Editing a minibinder against a LuxR family regulatory protein

The target was a regulatory LuxR family protein from Actinomycetes, possibly a single domain of it.

Target sequence: MTTMELSGSAKPSNSSLTRRERVVLSNLTEEVTLEQIASKLFVTRNTVKSQVRSVYRKLGVSTRAEAVEWARDAGLYKGDS

Starting binder sequence: SDDSLDDELDEALDELLELLKKNKSIIKEAKDVLGPFSPNIREAFEELEKKDGIDDDDLDELEIMLDAVPSKEMLEKIKEFVEKVKKQ

Predicted complex (target, then binder):
Amino acid sequence: MTTMELSGSAKPSNSSLTRRERVVLSNLTEEVTLEQIASKLFVTRNTVKSQVRSVYRKLGVSTRAEAVEWARDAGLYKGDS
Amino acid sequence: SDDSLDDELDEALDELLELLKKNKSIIKEAKDVLGPFSPNIREAFEELEKKDGIDDDDLDELEIMLDAVPSKEMLEKIKEFVEKVKKQ
Repeated sequence: MTTMELSGSAKPSNSSLTRRERVVLSNLTEEVTLEQIASKLFVTRNTVKSQVRSVYRKLGVSTRAEAVEWARDAGLYKGDS
Repeated sequence: SDDSLDDELDEALDELLELLKKNKSIIKEAKDVLGPFSPNIREAFEELEKKDGIDDDDLDELEIMLDAVPSKEMLEKIKEFVEKVKKQ
């Protein structure tokens, strides 16, 4: 189910995204660079890039804005507690 | 799942991005080849055309976007484009 169908669908993320992918996605904001995420997570930039690519494919999104919206709807950001 | 398609796309994208980084002059041609697959792809290349230099963040965003629109046709076009540029 794509994010364009709005929230309320079953969440494929629990079976689709790995733990690492969820961590990377939870740090992906509109303004952050992949280098900054890599620094936070103590991994290489190339590792973050690979994870973000996999996330986009699994979510069916193609832009950062779409990925961020999905993460917000899925509750991956702690600011919504 | 298409694990072999993912690997082939990763390799083809790495080559494409290296060429774009080294030679900004091919951006317009790359846009003409890949832009028809997605308005987002076309717009991304249009933004790159406006810049005097392409940094690694730009290339990363482009790579992620291209990888997210999986198509055997697009993969074949990327491979063709890369081979064409390498012959130049």

Every structure and binding outcome here was computed, and nothing was measured.

1. With E61L in the binder, the complex was predicted to be less stable than with the starting design, the first incumbent. Glu61, on binder helix 4, had formed a salt bridge with target Arg64. Leucine could not pair with that positive charge, which may explain why the design had no reliable binding pose.

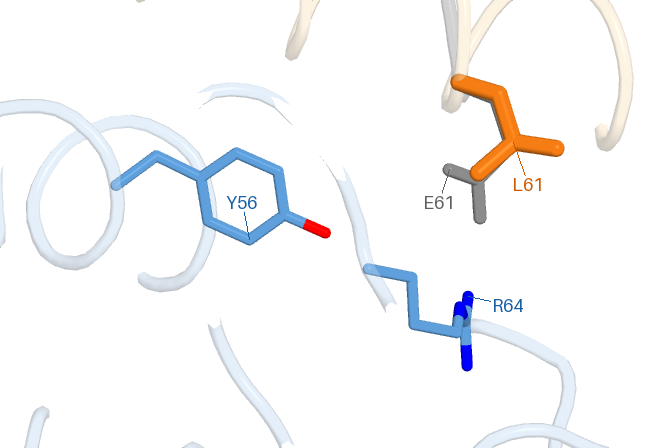
E61L laid onto the earlier pose, with the old side chain gray, the new one orange, and target Tyr56 and Arg64 blue. In every panel, a dashed line is a polar contact in that particular model; the text goes by what most predictions agree on, which may be fewer bonds.

2. The computed binding call for E61Y was a loss. Tyrosine can stack against arginine, but its ring apparently did not make up for the salt bridge to target Arg64, and the binder could not be placed with confidence.

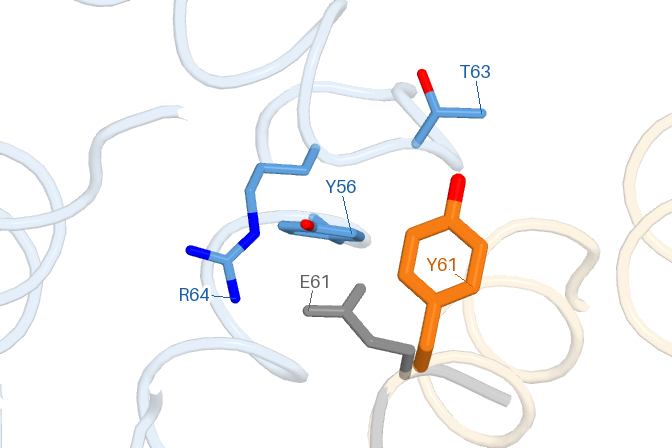
E61Y laid onto the earlier pose, beside target Tyr56, Thr63 and Arg64.

3. Taken alone, I64N was expected to bind less tightly than the incumbent. Ile64, on binder helix 4, had rested against target Lys49, Val52 and Tyr56. The design found no convincing pose, perhaps because a polar amide suited this largely nonpolar patch poorly.

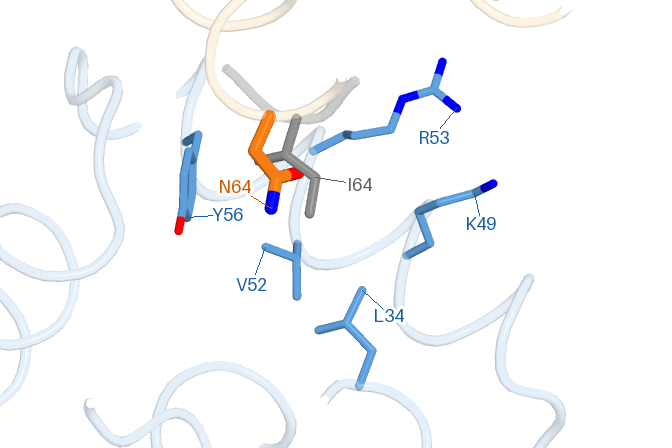
I64N laid onto the earlier pose, among target Leu34, Lys49, Val52, Arg53 and Tyr56.

4. In a word, the prediction for D56N, D57P and A68F together was worse. On binder helix 4, Asp56 had grazed target Arg45, Asp57 had lain against Thr33, and Ala68 against Tyr56 and Ser62. The new pose was uncertain. Proline may have disturbed the helix or phenylalanine crowded the interface, but no edit could be singled out.

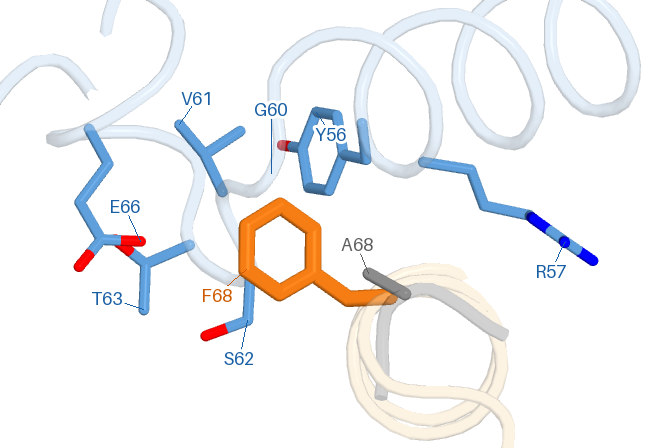
A68F laid onto the earlier pose, with nearby target residues including Tyr56, Arg57 and Ser62.

5. The modelled effect of E61Q on binding was unfavorable. Glutamine kept nearly the shape of the binder's glutamate while dropping its charge, yet it too gave no dependable pose. This pointed to the negative charge as what mattered opposite target Arg64.

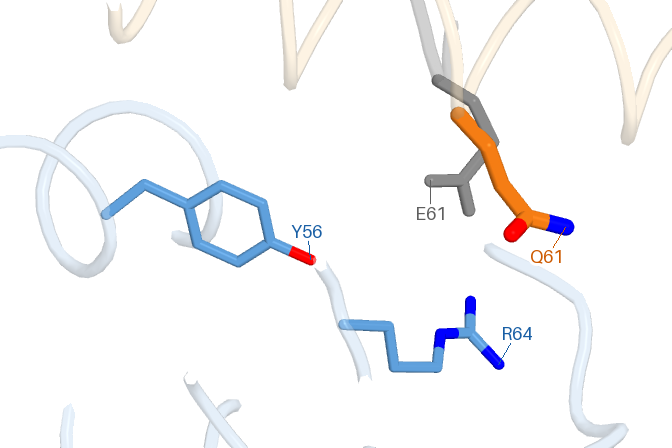
E61Q beside target Tyr56 and Arg64.

6. The prediction for A68L placed it below the incumbent. Binder Ala68 had fitted its methyl group against target Tyr56 and Ser62. With leucine no trustworthy pose emerged, suggesting that there was little room for a bulky side chain.

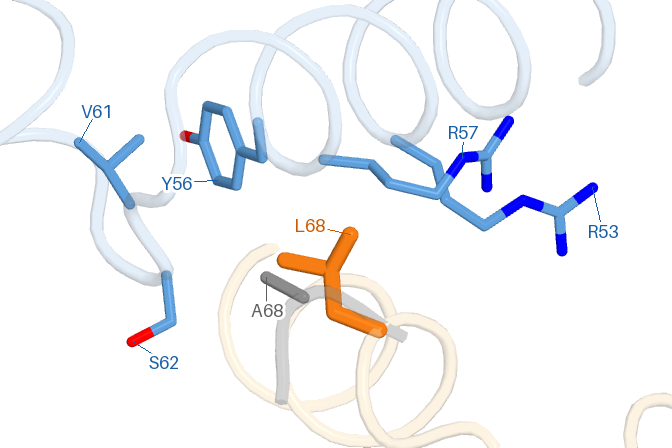
A68L near target Arg53, Tyr56, Arg57, Val61 and Ser62.

7. With D55S, D57K and D67A in the binder, the complex was predicted to be far more stable. Binder position 55, in a loop, made no lasting target contact before or after. On helix 4, Asp57 had touched target Thr33, whereas Lys57 hydrogen-bonded to the backbone of target Glu30 and lay against Glu31. Ala67 kept the contact with target Arg53 and added a backbone hydrogen bond to target Arg57. The pose shifted: binder Asp60 gained a hydrogen bond to the backbone of target Leu34, while target Ser62 lost touch with binder Ala68 and exchanged its hydrogen bond with binder Asn40 for packing. Lysine plausibly suited the acidic target loop better than aspartate, though the credit belonged to the group. This design became the incumbent, and all three edits were carried forward.

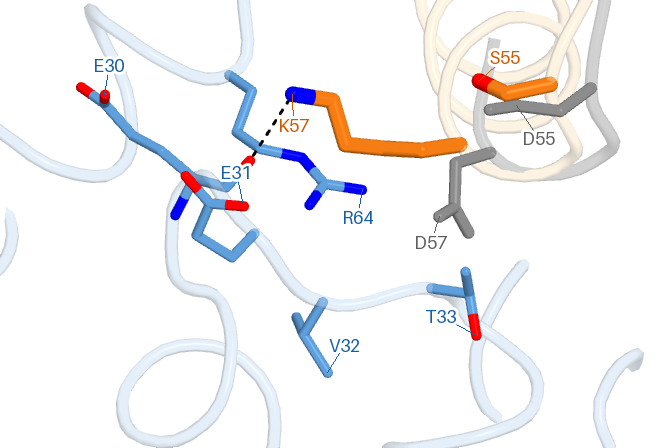
D57K and D55S, with the old binder laid onto the new pose, and target Glu30, Glu31, Val32, Thr33 and Arg64.

8. The computed binding call for A67R was a large loss. Binder Ala67 had sat against target Arg53 and made a backbone hydrogen bond to target Arg57. Arginine brought bulk and positive charge to an already positive surface, a likely reason why no reliable pose was found.

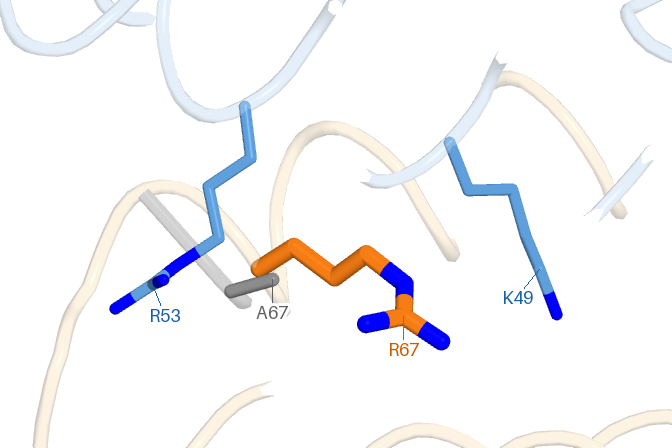
A67R near target Lys49 and Arg53.

9. On its own, E61D was expected to bind far more tightly than the incumbent. In the shifted pose, binder Glu61 had only brushed target Thr63 and Arg64. Asp61 packed against Arg64 and restored the salt bridge, and binder Asn40 went back to hydrogen-bonding with target Ser62. Being one methylene shorter, aspartate seemed to hold the same charge in a better place. The edit joined the incumbent.

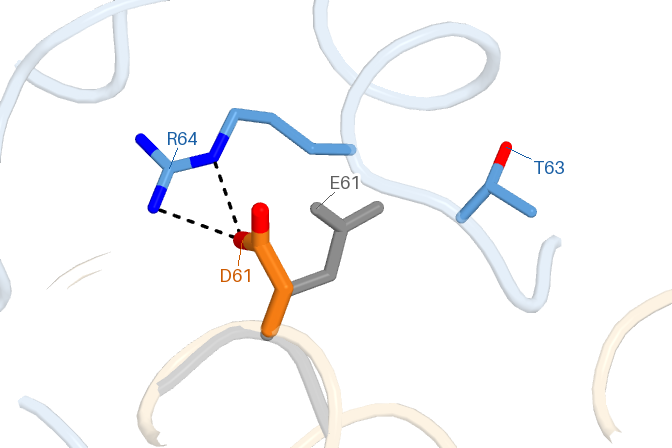
E61D beside target Thr63 and Arg64.

10. Summed up in a word, the forecast for L13V was neutral. Neither leucine nor the smaller valine, on binder helix 1, kept up a contact with the target, so the interface apparently had little to gain or lose. The incumbent retained Leu13.

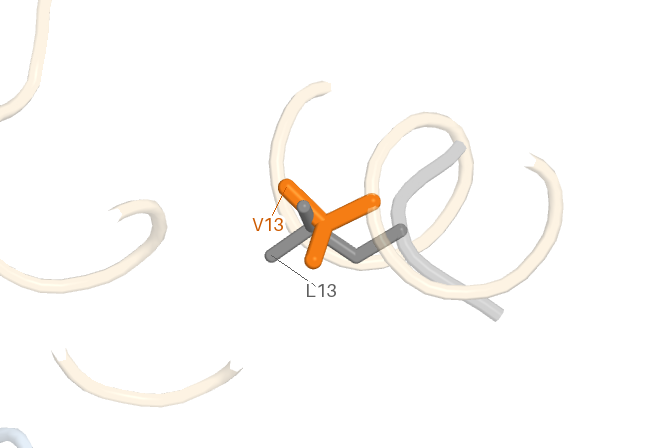
L13V, with no target residue close enough to be drawn.

11. The predicted effect of V85L on binding was roughly null. Neither residue, on binder helix 5, engaged the target steadily. Elsewhere, binder Lys57 gained packing against target Glu30, and binder Ala68 a backbone hydrogen bond to target Arg57, without evident benefit. The edit was not kept.

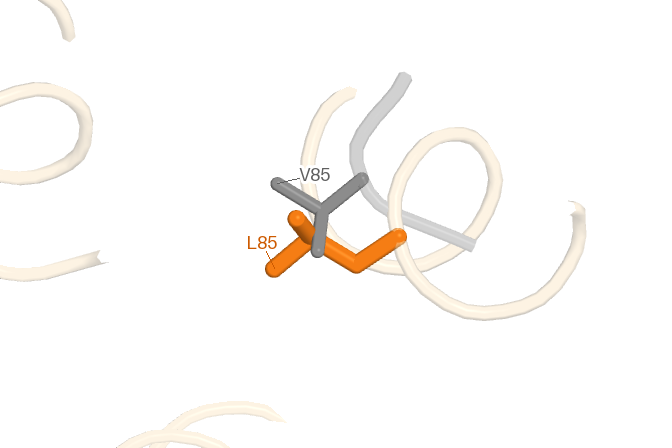
V85L, with no target residue near enough to appear.

12. Computation placed the design with D6F, D10S and A68T below the incumbent. On binder helix 1, Phe6 still touched target Arg53 but lacked the salt bridge from Asp6 to target Arg57. Ser10 offered only a hydrogen bond to target Lys49, where Asp10 had paired with Lys49 and Arg53. Thr68 extended its packing from target Tyr56 to Arg53 and Arg57 as well, while binder Ala67 lost its backbone hydrogen bond. The missing charge pairs may have outweighed the extra packing, but the edits were not tested separately.

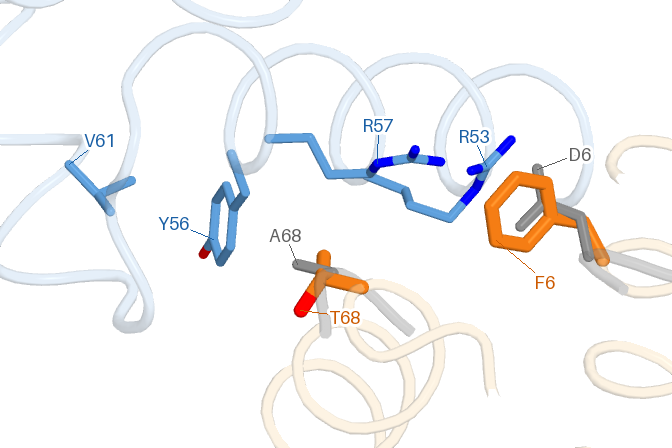
A68T and D6F with target Arg53, Tyr56, Arg57 and Val61.

13. Once the binder acquired E63D, the complex was predicted to be more stable. Asp63, on helix 4, made the same salt bridges to target Arg45 and Lys49 as glutamate had, and still packed against Lys49. The differences lay elsewhere: binder Asp6 gained a salt bridge to target Arg53, binder Ala68 gained a backbone hydrogen bond to target Arg57, and binder Ala67 stopped packing against Arg53. The shorter acid may have let the binder settle more favorably. This design became the incumbent.

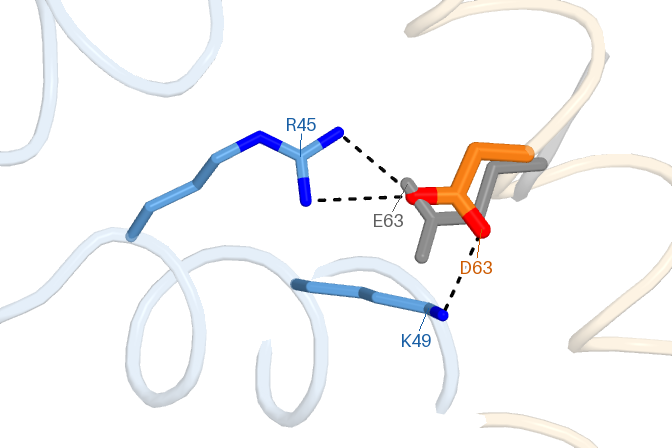
E63D beside target Arg45 and Lys49.

14. The modelled binding call for D10S, M65Q and A67R together was a heavy loss. Binder Ser10 gave up the salt bridges to target Lys49 and Arg53, and the unedited Asp6 lost its hold on Arg53 and Arg57. On helix 4, Gln65 hydrogen-bonded to the backbone of target Ser62, which methionine had only skimmed. Arg67 made its backbone hydrogen bond to target Arg53 instead of Arg57 and put positive charge near Lys49 and Arg53. Repulsion probably contributed, since A67R alone had fared badly in design 8.

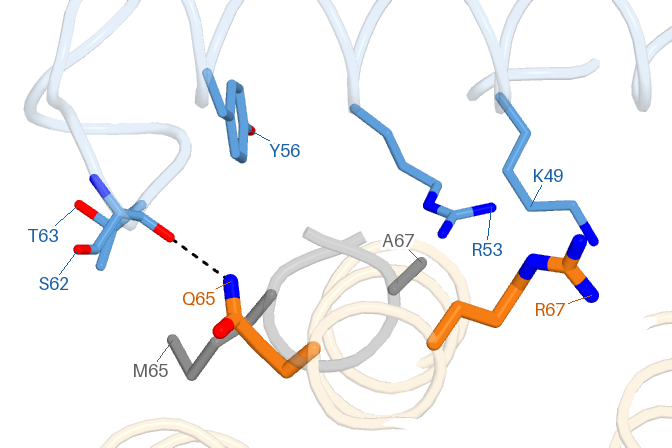
A67R and M65Q with target Lys49, Arg53, Tyr56, Ser62 and Thr63.

15. By itself, the reversal D61E was expected to bind less tightly than the incumbent. Binder Glu61 kept the salt bridge to target Arg64 and even added packing and a hydrogen bond to its backbone. The contacts did not explain the result, but it agreed with design 9, and Asp61 stayed.

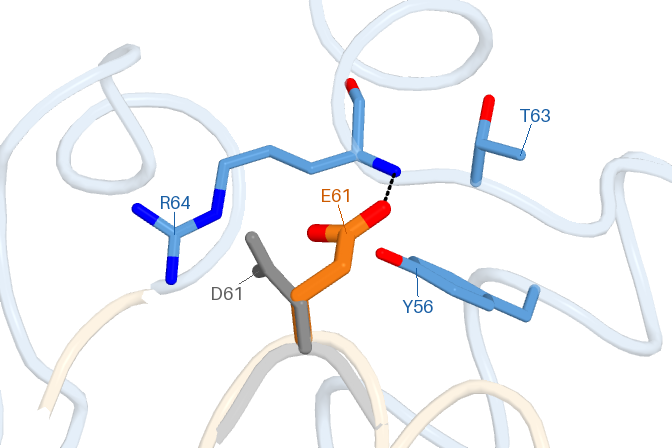
D61E near target Tyr56, Thr63 and Arg64.

16. Put briefly, the prediction for L13R was far worse. Binder Leu13 had made only glancing contact with target Lys49, whereas arginine brought a like charge close to Lys49 and Arg53. Binder Asp6 and Ala67 lost their bonds to target Arg57, and binder Ala68 its packing against Tyr56. A position that had tolerated valine thus seemed able to upset the interface through repulsion.

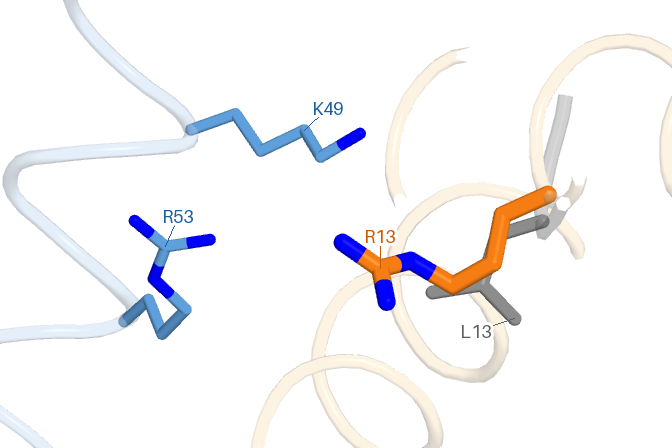
L13R near target Lys49 and Arg53.

17. The computed effect of D6Y, D10G and D52K on binding was strongly unfavorable. Binder Tyr6 lay against target Arg57 and Gly10 scarcely reached Arg53, so the salt bridges of both aspartates were gone. Loop position 52 had no steady contact either way. Binder Asp14 and Asp63 formed new salt bridges to target Lys49 and Arg53, respectively, and binder Ile64 met Arg53, while Ala68 lost its backbone hydrogen bond. The new contacts apparently could not replace the old, and glycine may also have loosened helix 1, though each edit's share was unknown.

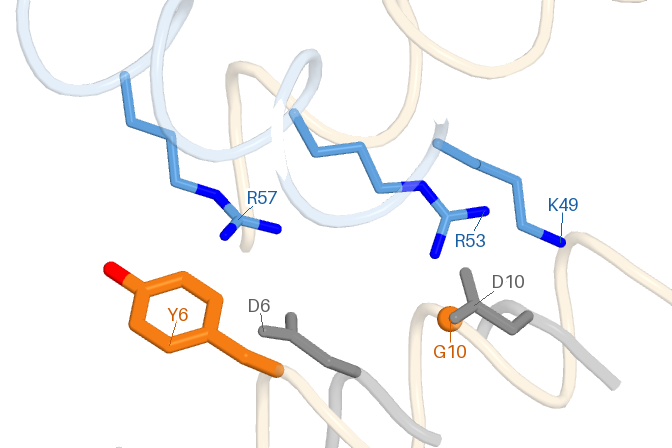
D6Y and D10G with target Lys49, Arg53 and Arg57.

18. The prediction for I64T placed it about level with the incumbent. Binder Thr64 packed against target Leu34, Val52 and Tyr56, just as isoleucine had. Unlike the asparagine of design 3, threonine kept a beta branch and a methyl group, which may have sufficed, although the two were tried on different incumbents. Ile64 was retained.

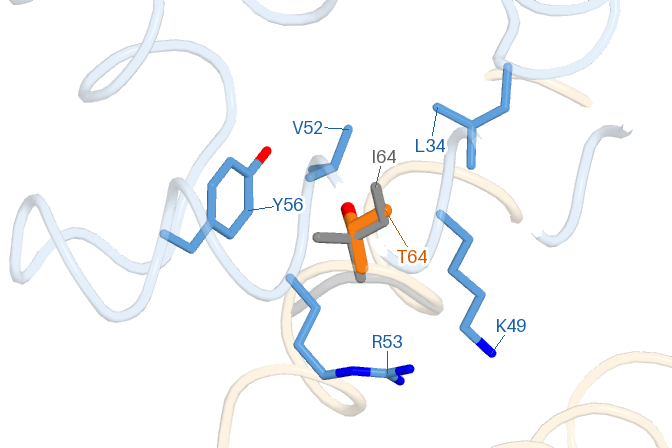
I64T among target Leu34, Lys49, Val52, Arg53 and Tyr56.

19. With D63M in the binder, the complex was predicted to be far less stable. Methionine still leaned on target Lys49 but could not form the salt bridges to Arg45 and Lys49. Binder Ala67 regained contact with target Arg53, while binder Asp6 lost its salt bridge to that residue. Packing appeared to be a poor substitute for charge at position 63.

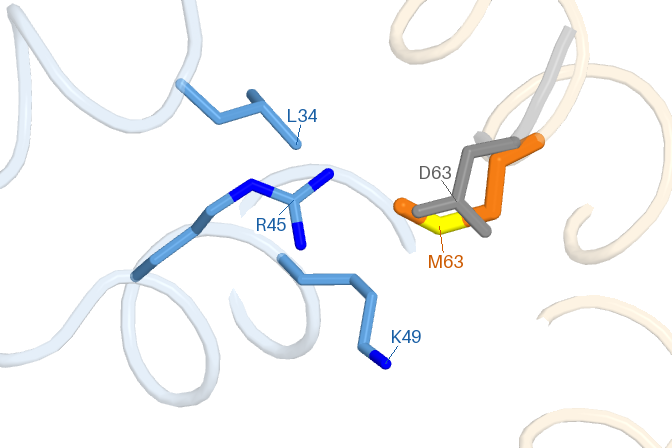
D63M beside target Leu34, Arg45 and Lys49.

The best overall was design 13, which carried D55S, D57K, E61D, E63D and D67A. It was predicted to bind far better than the starting design, and its interface was modelled with confidence.

Final binder sequence: SDDSLDDELDEALDELLELLKKNKSIIKEAKDVLGPFSPNIREAFEELEKKDGISDKDLDDLDIMLAAVPSKEMLEKIKEFVEKVKKQ

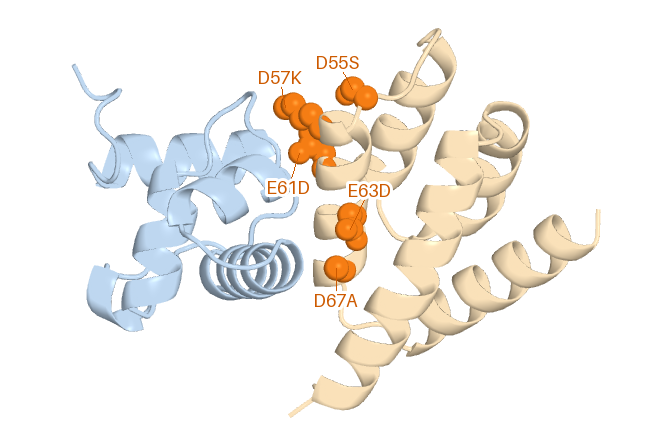
The final complex, with the target pale blue, the binder pale orange, and side chains that differ from the start as orange spheres.

The predictions favored an acidic binder face against this target's arginines and lysine. On binder helix 4, Asp60 paired with target Arg45, Asp61 with Arg64, and Asp63 with Arg45 and Lys49, and single edits favored aspartate over glutamate at 61 and 63. On binder helix 1, Asp6 paired with target Arg53 and Arg57, and Asp10 with Lys49 and Arg53. Designs lacking either fared worse, though always with other edits present.

Amid these charges, the predictions favored a beta-branched residue, isoleucine or threonine, at binder position 64 against target Leu34, Val52 and Tyr56. They also favored small alanines at 67 and 68, which made backbone hydrogen bonds to target Arg57. Binder Lys57 beside target Glu31 was supported only as part of a group of edits, and binder Asn40, which met target Ser62 and Thr63, was never varied. The predictions argued against uncharged residues at binder positions 61 and 63, asparagine at 64, bulk at 68, and arginine at 13 or 67, where it faced target Lys49 and Arg53.